# Binding 3-hydroxyacyl-ACP dehydratase with a minibinder

The target is 3-hydroxyacyl-ACP dehydratase from Actinomycetes.

Target sequence: MTAATRARVSPVAAEVRVEARTEDGLTAVARAEIRENEPVFAGHYPDFPIFPGVCVLECVQRAATDGEAAPAPSDLAAVESARFAGAVYPGDTLHLTLTWRPTEGGLRCDAVALTQRGRAATVRLRYTTAGGER

Starting binder: MSRERDVPITLYINRSLFERLVKAYEREEGKPLPNDDVLRGDSEDLQIDAITFFFRGGLGDFSREDFENFELEYDEEEEIVKVRFRRRARR

Co-folded model of the target and the binder:
Amino acid sequence: MTAATRARVSPVAAEVRVEARTEDGLTAVARAEIRENEPVFAGHYPDFPIFPGVCVLECVQRAATDGEAAPAPSDLAAVESARFAGAVYPGDTLHLTLTWRPTEGGLRCDAVALTQRGRAATVRLRYTTAGGER
Amino acid sequence: MSRERDVPITLYINRSLFERLVKAYEREEGKPLPNDDVLRGDSEDLQIDAITFFFRGGLGDFSREDFENFELEYDEEEEIVKVRFRRRARR
């Protein structure tokens, strides 16, 4: 019934904070501080520590399903594209801008992730809305 | 079997970023991954290893068993590594 699953603990310790929404509720901004003590940096990458792409996606997903941002409760149906253009490093602030568009039976969320060095990623997610299709 | 839902995932990774990730993998694992072999598509196992490393980040909740229908293509003109797979649904 209820999947009493072992919690799938994300490797991302950073808190993703939704900072603002537009009045129509279809755009939100969020941020996360990527600290040096993130669990994924354990064991050092001495010459090239980077925040992994799955962790960037996790930050986007958290923002996109956050109750202060998301237009409706939703389940992830696809990562339609995730483009990784730049690295995210320890100490960076990850700035997210999320835009939703309705689809048949769900929502599409487009997100841009920026750091101080420019665009780190662009992501397109597809969601099904809870209980609402067909 | 009783769960049909996988999440299709498509990634586009800039070649220069991918090369930096391979260098990080080589230092962490203590063994080289040949860039040419990973990008040529001659060895799916090497491709899956490199992408698993990118997603795992050393602590990942991804493993090789999470990749179904894995495909990797390298677009030389755009210098983009395109990866497609289905992530197995959670139980």

Every structure here, and every verdict on binding, is computed rather than measured.

## Strand 1 and helix 1

Q: Trial 1 is V7→L + L21→Y + D61→G. In the binder, V7 on strand 1 rests on target L76 and A78, L21 on helix 1 meets target I50, and loop residue D61 has no stable partner. Do these mutations raise predicted binding?

A: They do, and the variant becomes the current lead. L7 adds target A77, while Y21 adds target P52 and hydrogen-bonds to the target backbone at F51 and G53. G61 only grazes the surface. Tyrosine's ability to both pack and hydrogen-bond probably helps, though no mutation is tested alone.

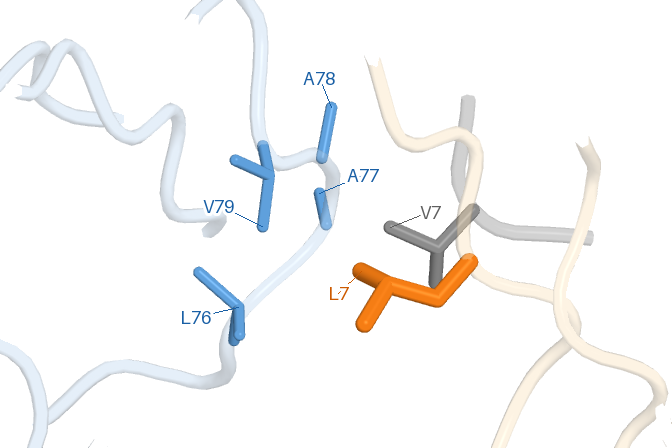
V7→L beside target L76 to V79, with the old side chain gray, the new one orange and target residues blue. Throughout, dashed lines are the polar contacts of just the one model drawn; only those that persist from model to model count as bonds in the text.

Q: Trial 2 is R5→K + L7→S. Loop residue R5 brushes target A77 and T128, and L7 covers target L76 to A78. What is the predicted effect on binding?

A: Strongly negative. No reliable bound structure emerges. The likelier cause is small, polar serine replacing leucine on a nonpolar patch.

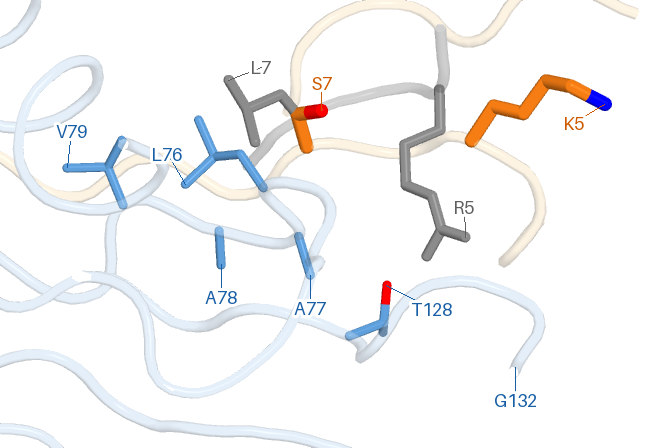
L7→S and R5→K near target L76 to V79 and T128.

Q: Trial 3 is Y12→H + R20→E + R87→Q. Y12 lies against target S81 and R83, R20 touches target F48 and I50 and hydrogen-bonds to target Y89, and R87 on strand 3 adjoins target R8. Would this variant bind any differently from the current lead?

A: Yes, it is predicted to bind more weakly. H12 keeps its backbone bonds but loses target S81, and E20 gives up the hydrogen bond and most packing. These losses may outweigh any relief from removing a like charge near target R8.

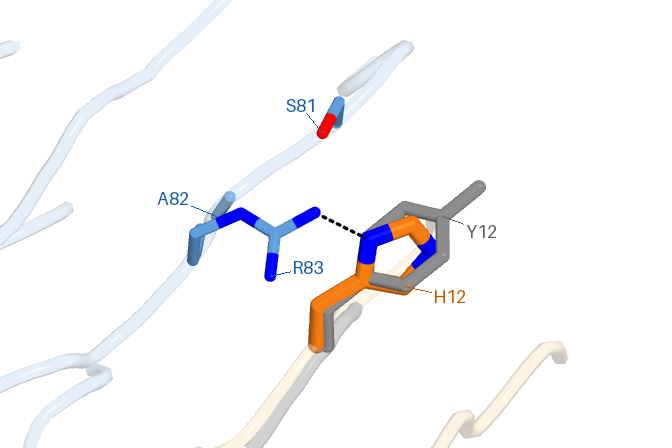
Y12→H beside target S81, A82 and R83.

## The loops and the paired strand

Q: Trial 4 is I13→V + G61→Q + D66→A. I13 on strand 1 meets target F84, G61 skims target R8 and V9, and loop residue D66 forms a salt bridge with target R8. Is the prediction better, worse or a tie?

A: Far worse. V13 still reaches target F84, but Q61 and A66 make no lasting contact, and binder R56 loses its hydrogen bond to target H44. The missing salt bridge plausibly contributes.

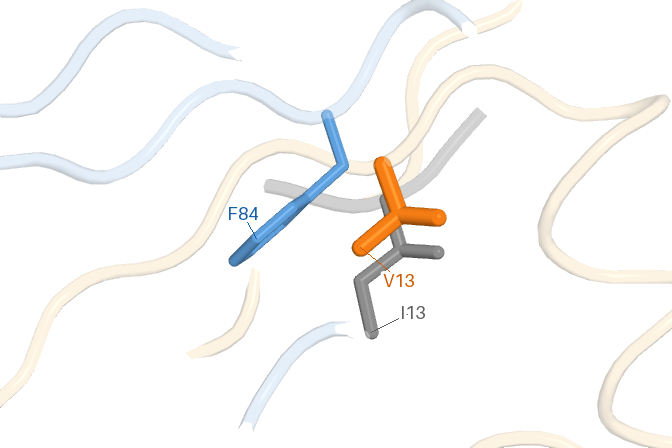
I13→V beside target F84.

Q: Trial 5 is L7→F + G58→V + G60→F. L7 covers target L76 to A78. In the loop, G58 grazes target V54, C55 and E58, and G60 shares a backbone hydrogen bond with target V9. Say whether predicted binding rises.

A: It doesn't; it falls. F7 keeps leucine's partners, V58 meets target P52 and V54, and F60 meets target V40. The binder shifts, however, losing hydrogen bonds to target F51 and H44, perhaps because the bulkier loop no longer fits.

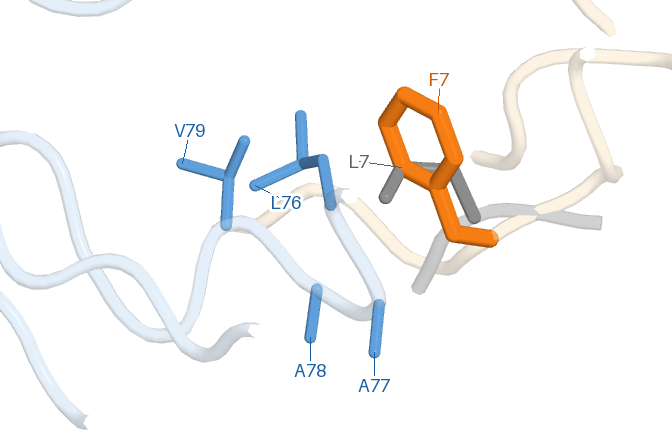
L7→F beside target L76 to V79.

Q: Trial 6 is D6→M + R27→E + R88→G. Loop residue D6 brushes target A77, while R27 on helix 1 and loop residue R88 have no regular partners. What is the effect on computed binding?

A: Sharply negative. M6 and G88 find no stable contact, and E27 lies near target D47. Repulsion between the two acids is a reasonable suspect.

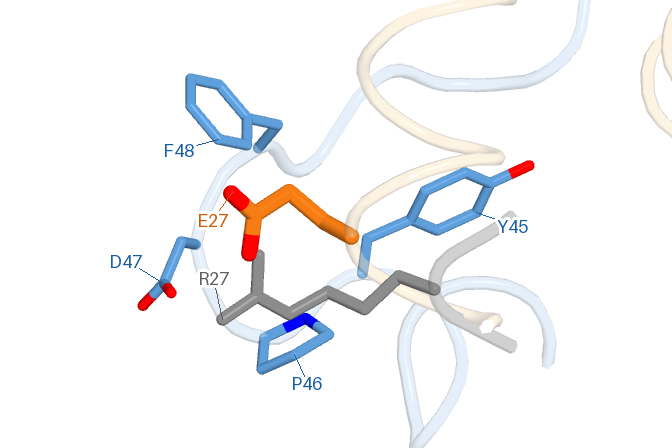
R27→E near target Y45 to F48.

Q: Trial 7 is R5→K + T10→Y + G57→Y. R5 skims target A77 and T128, T10 pairs its backbone with target V79 and A82, and loop residue G57 lightly touches several target residues, including P11, V40 and C55. Would binding differ from the current lead's?

A: Yes, it is expected to be much weaker. The binder cannot be placed with confidence. Tyrosine may be too large for the space around G57, although Y10 could also be responsible.

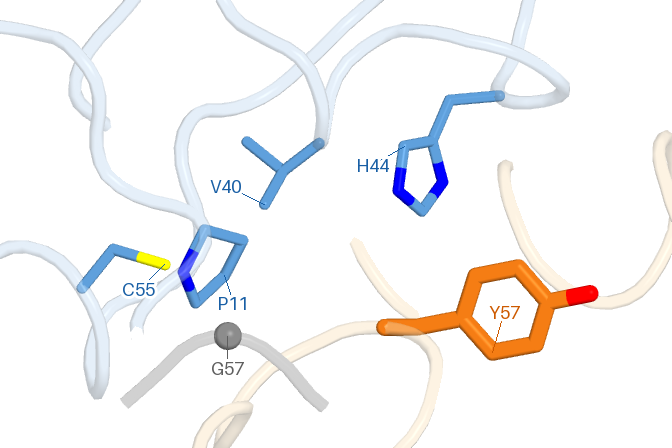
G57→Y, laid onto the earlier design's pose, near target P11, V40, H44 and C55.

Q: Trial 8 is T10→Y + L11→Y + R27→E. T10 pairs with the target strand, L11 rests on target F84, and R27 has no steady partner. Tag the prediction better, worse or tie.

A: Much worse, with no dependable structure to inspect. Y11 might crowd target F84, but both other mutations also appear in earlier losing variants.

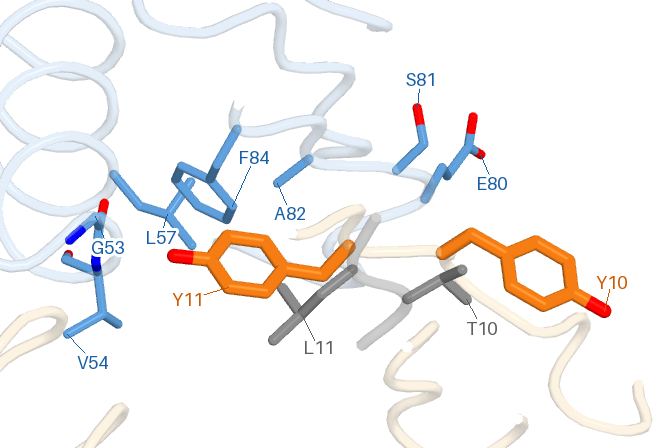
L11→Y and T10→Y, laid onto the earlier design's pose, near target V54, L57, S81 and F84.

Q: Trial 9 is T10→H + G57→M + R91→Q. T10 bonds to target V79 and A82, G57 skims the surface around target P11, and terminal R91 has no stable contact. Does this raise modelled binding?

A: No, it lowers it greatly. H10 keeps the backbone bonds and M57 reaches target V54, but the binder moves. Y21 loses target I50 and F51, and F55 loses target V54. Bulk at position 57 may displace more useful contacts.

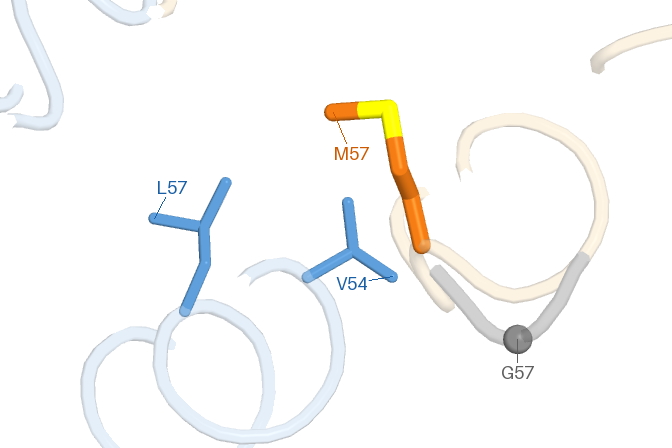
G57→M near target V54 and L57, with the old binder laid onto the new pose.

## The helices and the end of strand 1

Q: Trial 10 is R20→L + N35→L + E65→R. R20 lies against target F48 and I50 and bonds to target Y89. Neither N35 on helix 2 nor loop residue E65 holds a contact. What is the predicted effect?

A: Positive, so all three mutations enter the current lead. L20 retains only target I50, and L35 and R65 gain no stable partners. The contacts do not explain the improvement.

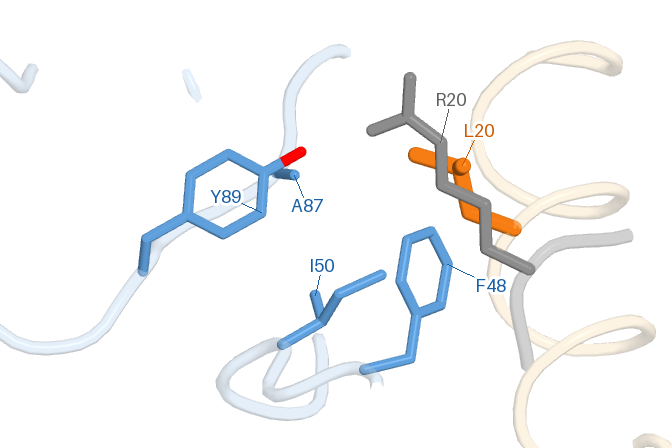
R20→L among target F48, I50, A87 and Y89.

Q: Trial 11 is T10→D + N14→W + F53→N. T10 and N14 pair with the target strand, N14 also touches target A85, and F53 on helix 3 leans on target Y45. Would binding change?

A: Yes, it is predicted to weaken considerably. Strand pairing survives and N53 hydrogen-bonds to target H44 and Y45, but the binder shifts, bringing its E28 near target D47. Charge repulsion and the loss of the aromatic ring may both count.

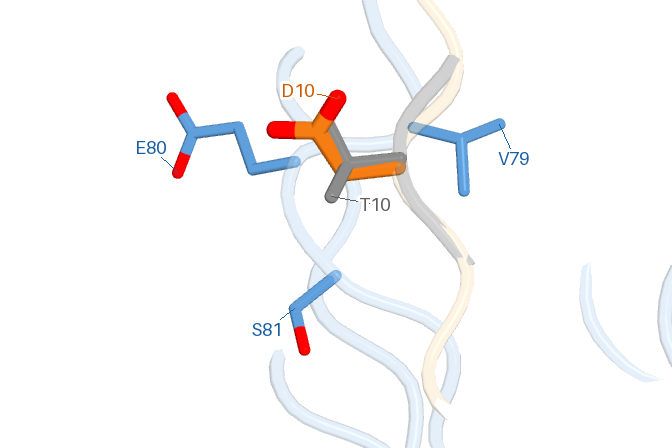
T10→D beside target V79, E80 and S81.

Q: Trial 12 is N14→I + E28→N + F54→L. N14 contacts target F84 and A85, E28 on helix 1 meets target H44, and F54 on helix 3 sits against target G53 and F84. Better, worse or tie?

A: Far worse in the prediction, and the binder's placement is uncertain. Leucine may fail to fill the space beside target F84, though the other mutations could matter as much.

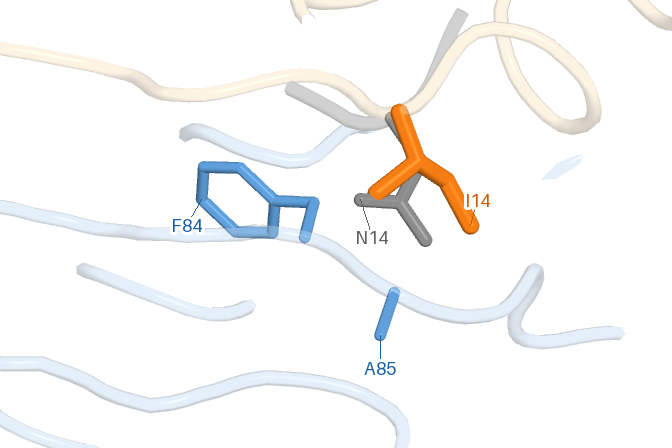
N14→I beside target F84 and A85.

Q: Trial 13 is L20→R + A24→L, both on helix 1. L20 touches target I50, and A24 touches target Y45. Say whether the pair raises predicted binding.

A: It does, by a wide margin, and this becomes the current lead. R20 lies against target I50 and Y89 and regains its hydrogen bond, while L24 only brushes target Y45 and F48. Binder F54 gains backbone bonds to target G53 and V54, suggesting better overall seating. Since trial 10 improves while removing R20, arginine alone cannot be credited.

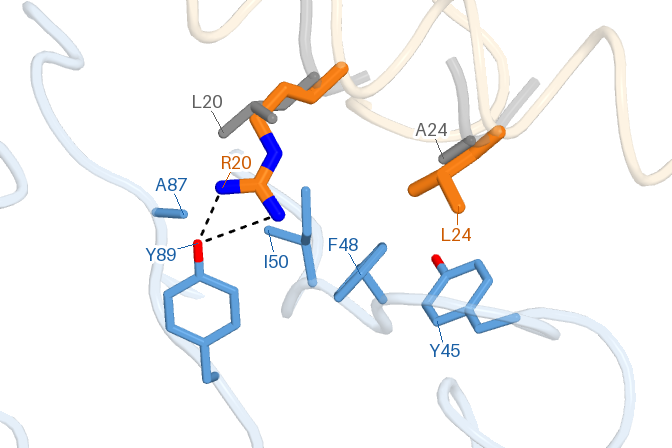
L20→R and A24→L near target Y45, F48, I50 and Y89.

## Around target V54 and F84

Q: Trial 14 is R3→K + G58→S, both in loops. R3 has no lasting contact, and G58 grazes target V54, C55 and E58. What is the effect on expected binding?

A: Heavily negative. Neither new residue engages the target, F54 loses its backbone bonds, and R56 leaves target P52. Together with trial 5, this suggests that position 58 needs glycine's small size or backbone freedom.

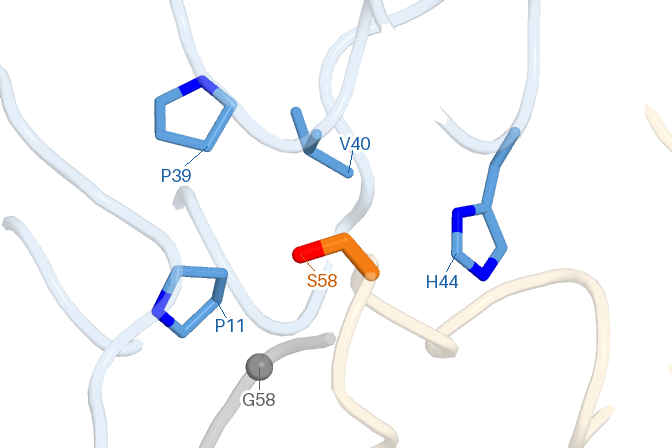
G58→S near target P11, P39, V40 and H44, with the old binder laid onto the new pose.

Q: Trial 15 is Y21→H + L59→R. Y21 engages target I50 to G53, and loop residue L59 nestles against target V54, L57 and E58. Would the variant bind differently from the current lead?

A: Yes, far more weakly as modelled. H21 keeps only target I50, R59 just reaches target H44, and the binder shifts. Histidine probably cannot span tyrosine's hydrogen bonds, and charged arginine seems ill suited to leucine's largely nonpolar site.

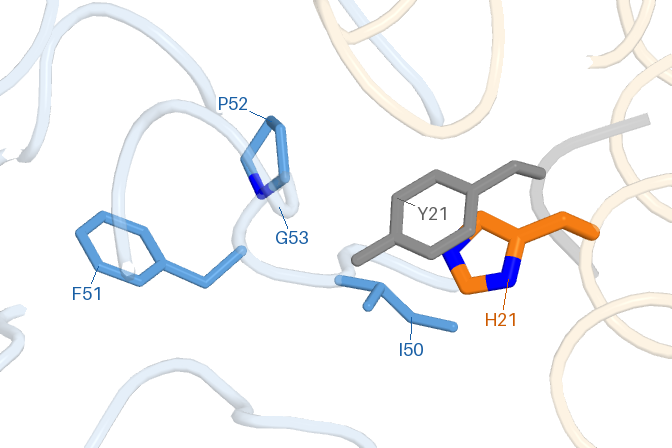
Y21→H beside target I50 to G53.

Q: Trial 16 is R5→E + Y12→Q + L17→Q. R5 now has no stable partner, Y12 covers target S81 and R83, and L17 on helix 1 rests on target F84, G86 and A87. Is the computed result better, worse or a tie?

A: Much worse. The binder moves, Q12 loses target S81, and Q17 merely skims leucine's partners. Flexible, polar glutamine likely replaces neither the ring's packing nor leucine's.

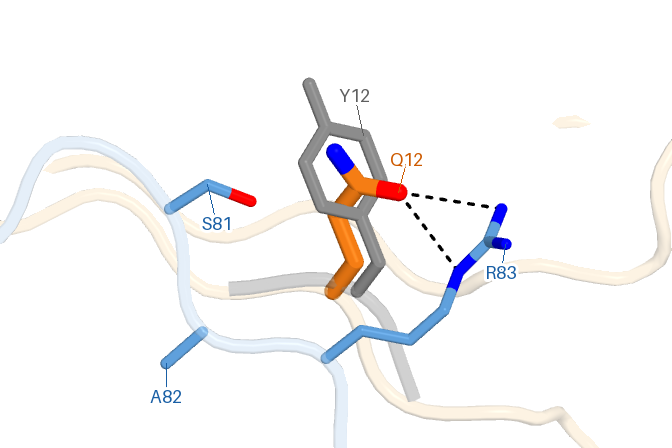
Y12→Q beside target S81, A82 and R83.

Q: Trial 17 is R3→E + L11→V. R3 has no regular contact, and L11 touches target F84. Does predicted binding rise?

A: It doesn't; it is about flat, and the current lead stays. V11 still meets target F84, so a smaller nonpolar residue appears sufficient. Binder F53 gains target H44, while binder Y12, I13 and E28 lose some packing.

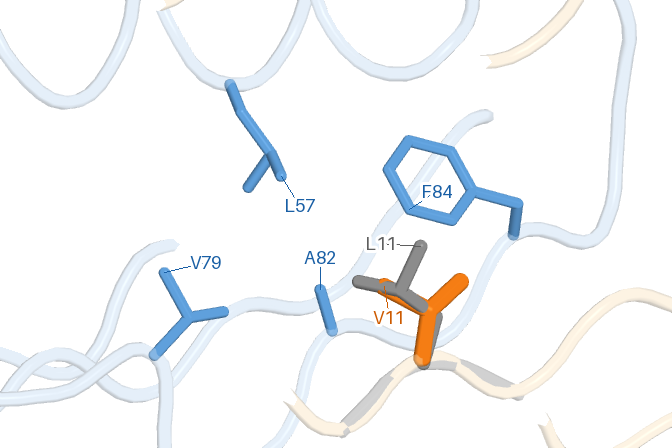
L11→V among target L57, V79, A82 and F84.

## The whole interface

The best design comes from trial 13 and is predicted to bind far better than the start. It carries V7→L + L21→Y + A24→L + N35→L + D61→G + E65→R.

Final binder: MSRERDLPITLYINRSLFERYVKLYEREEGKPLPLDDVLRGDSEDLQIDAITFFFRGGLGGFSRRDFENFELEYDEEEEIVKVRFRRRARR

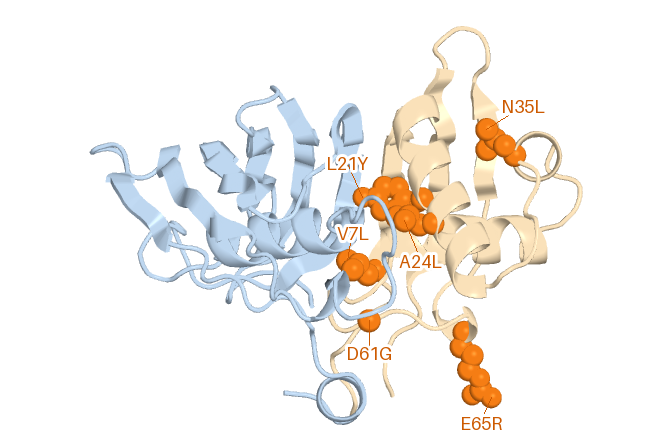
The final complex, with the target pale blue, the binder pale orange and side chains that differ from the start as orange spheres.

The predictions favor a binder strand whose backbone, at positions 8, 10, 12 and 14, pairs with target V79, A82 and F84, supported by leucine at 7 and tyrosine at 12. They favor nonpolar side chains at binder positions 11, 13, 17 and 54 around target F84, and leucine at 59 against target V54 and L57. The preferred polar contacts run from binder Y21 to the target backbone at F51 and G53, from R20 to target Y89, and from D66 to target R8.

Because the mutations come in groups, the cautions are inferences. The predictions argue against replacing binder glycines 57, 58 and 60, putting polar residues at 7, 17 or 59, and placing an acid near target D47.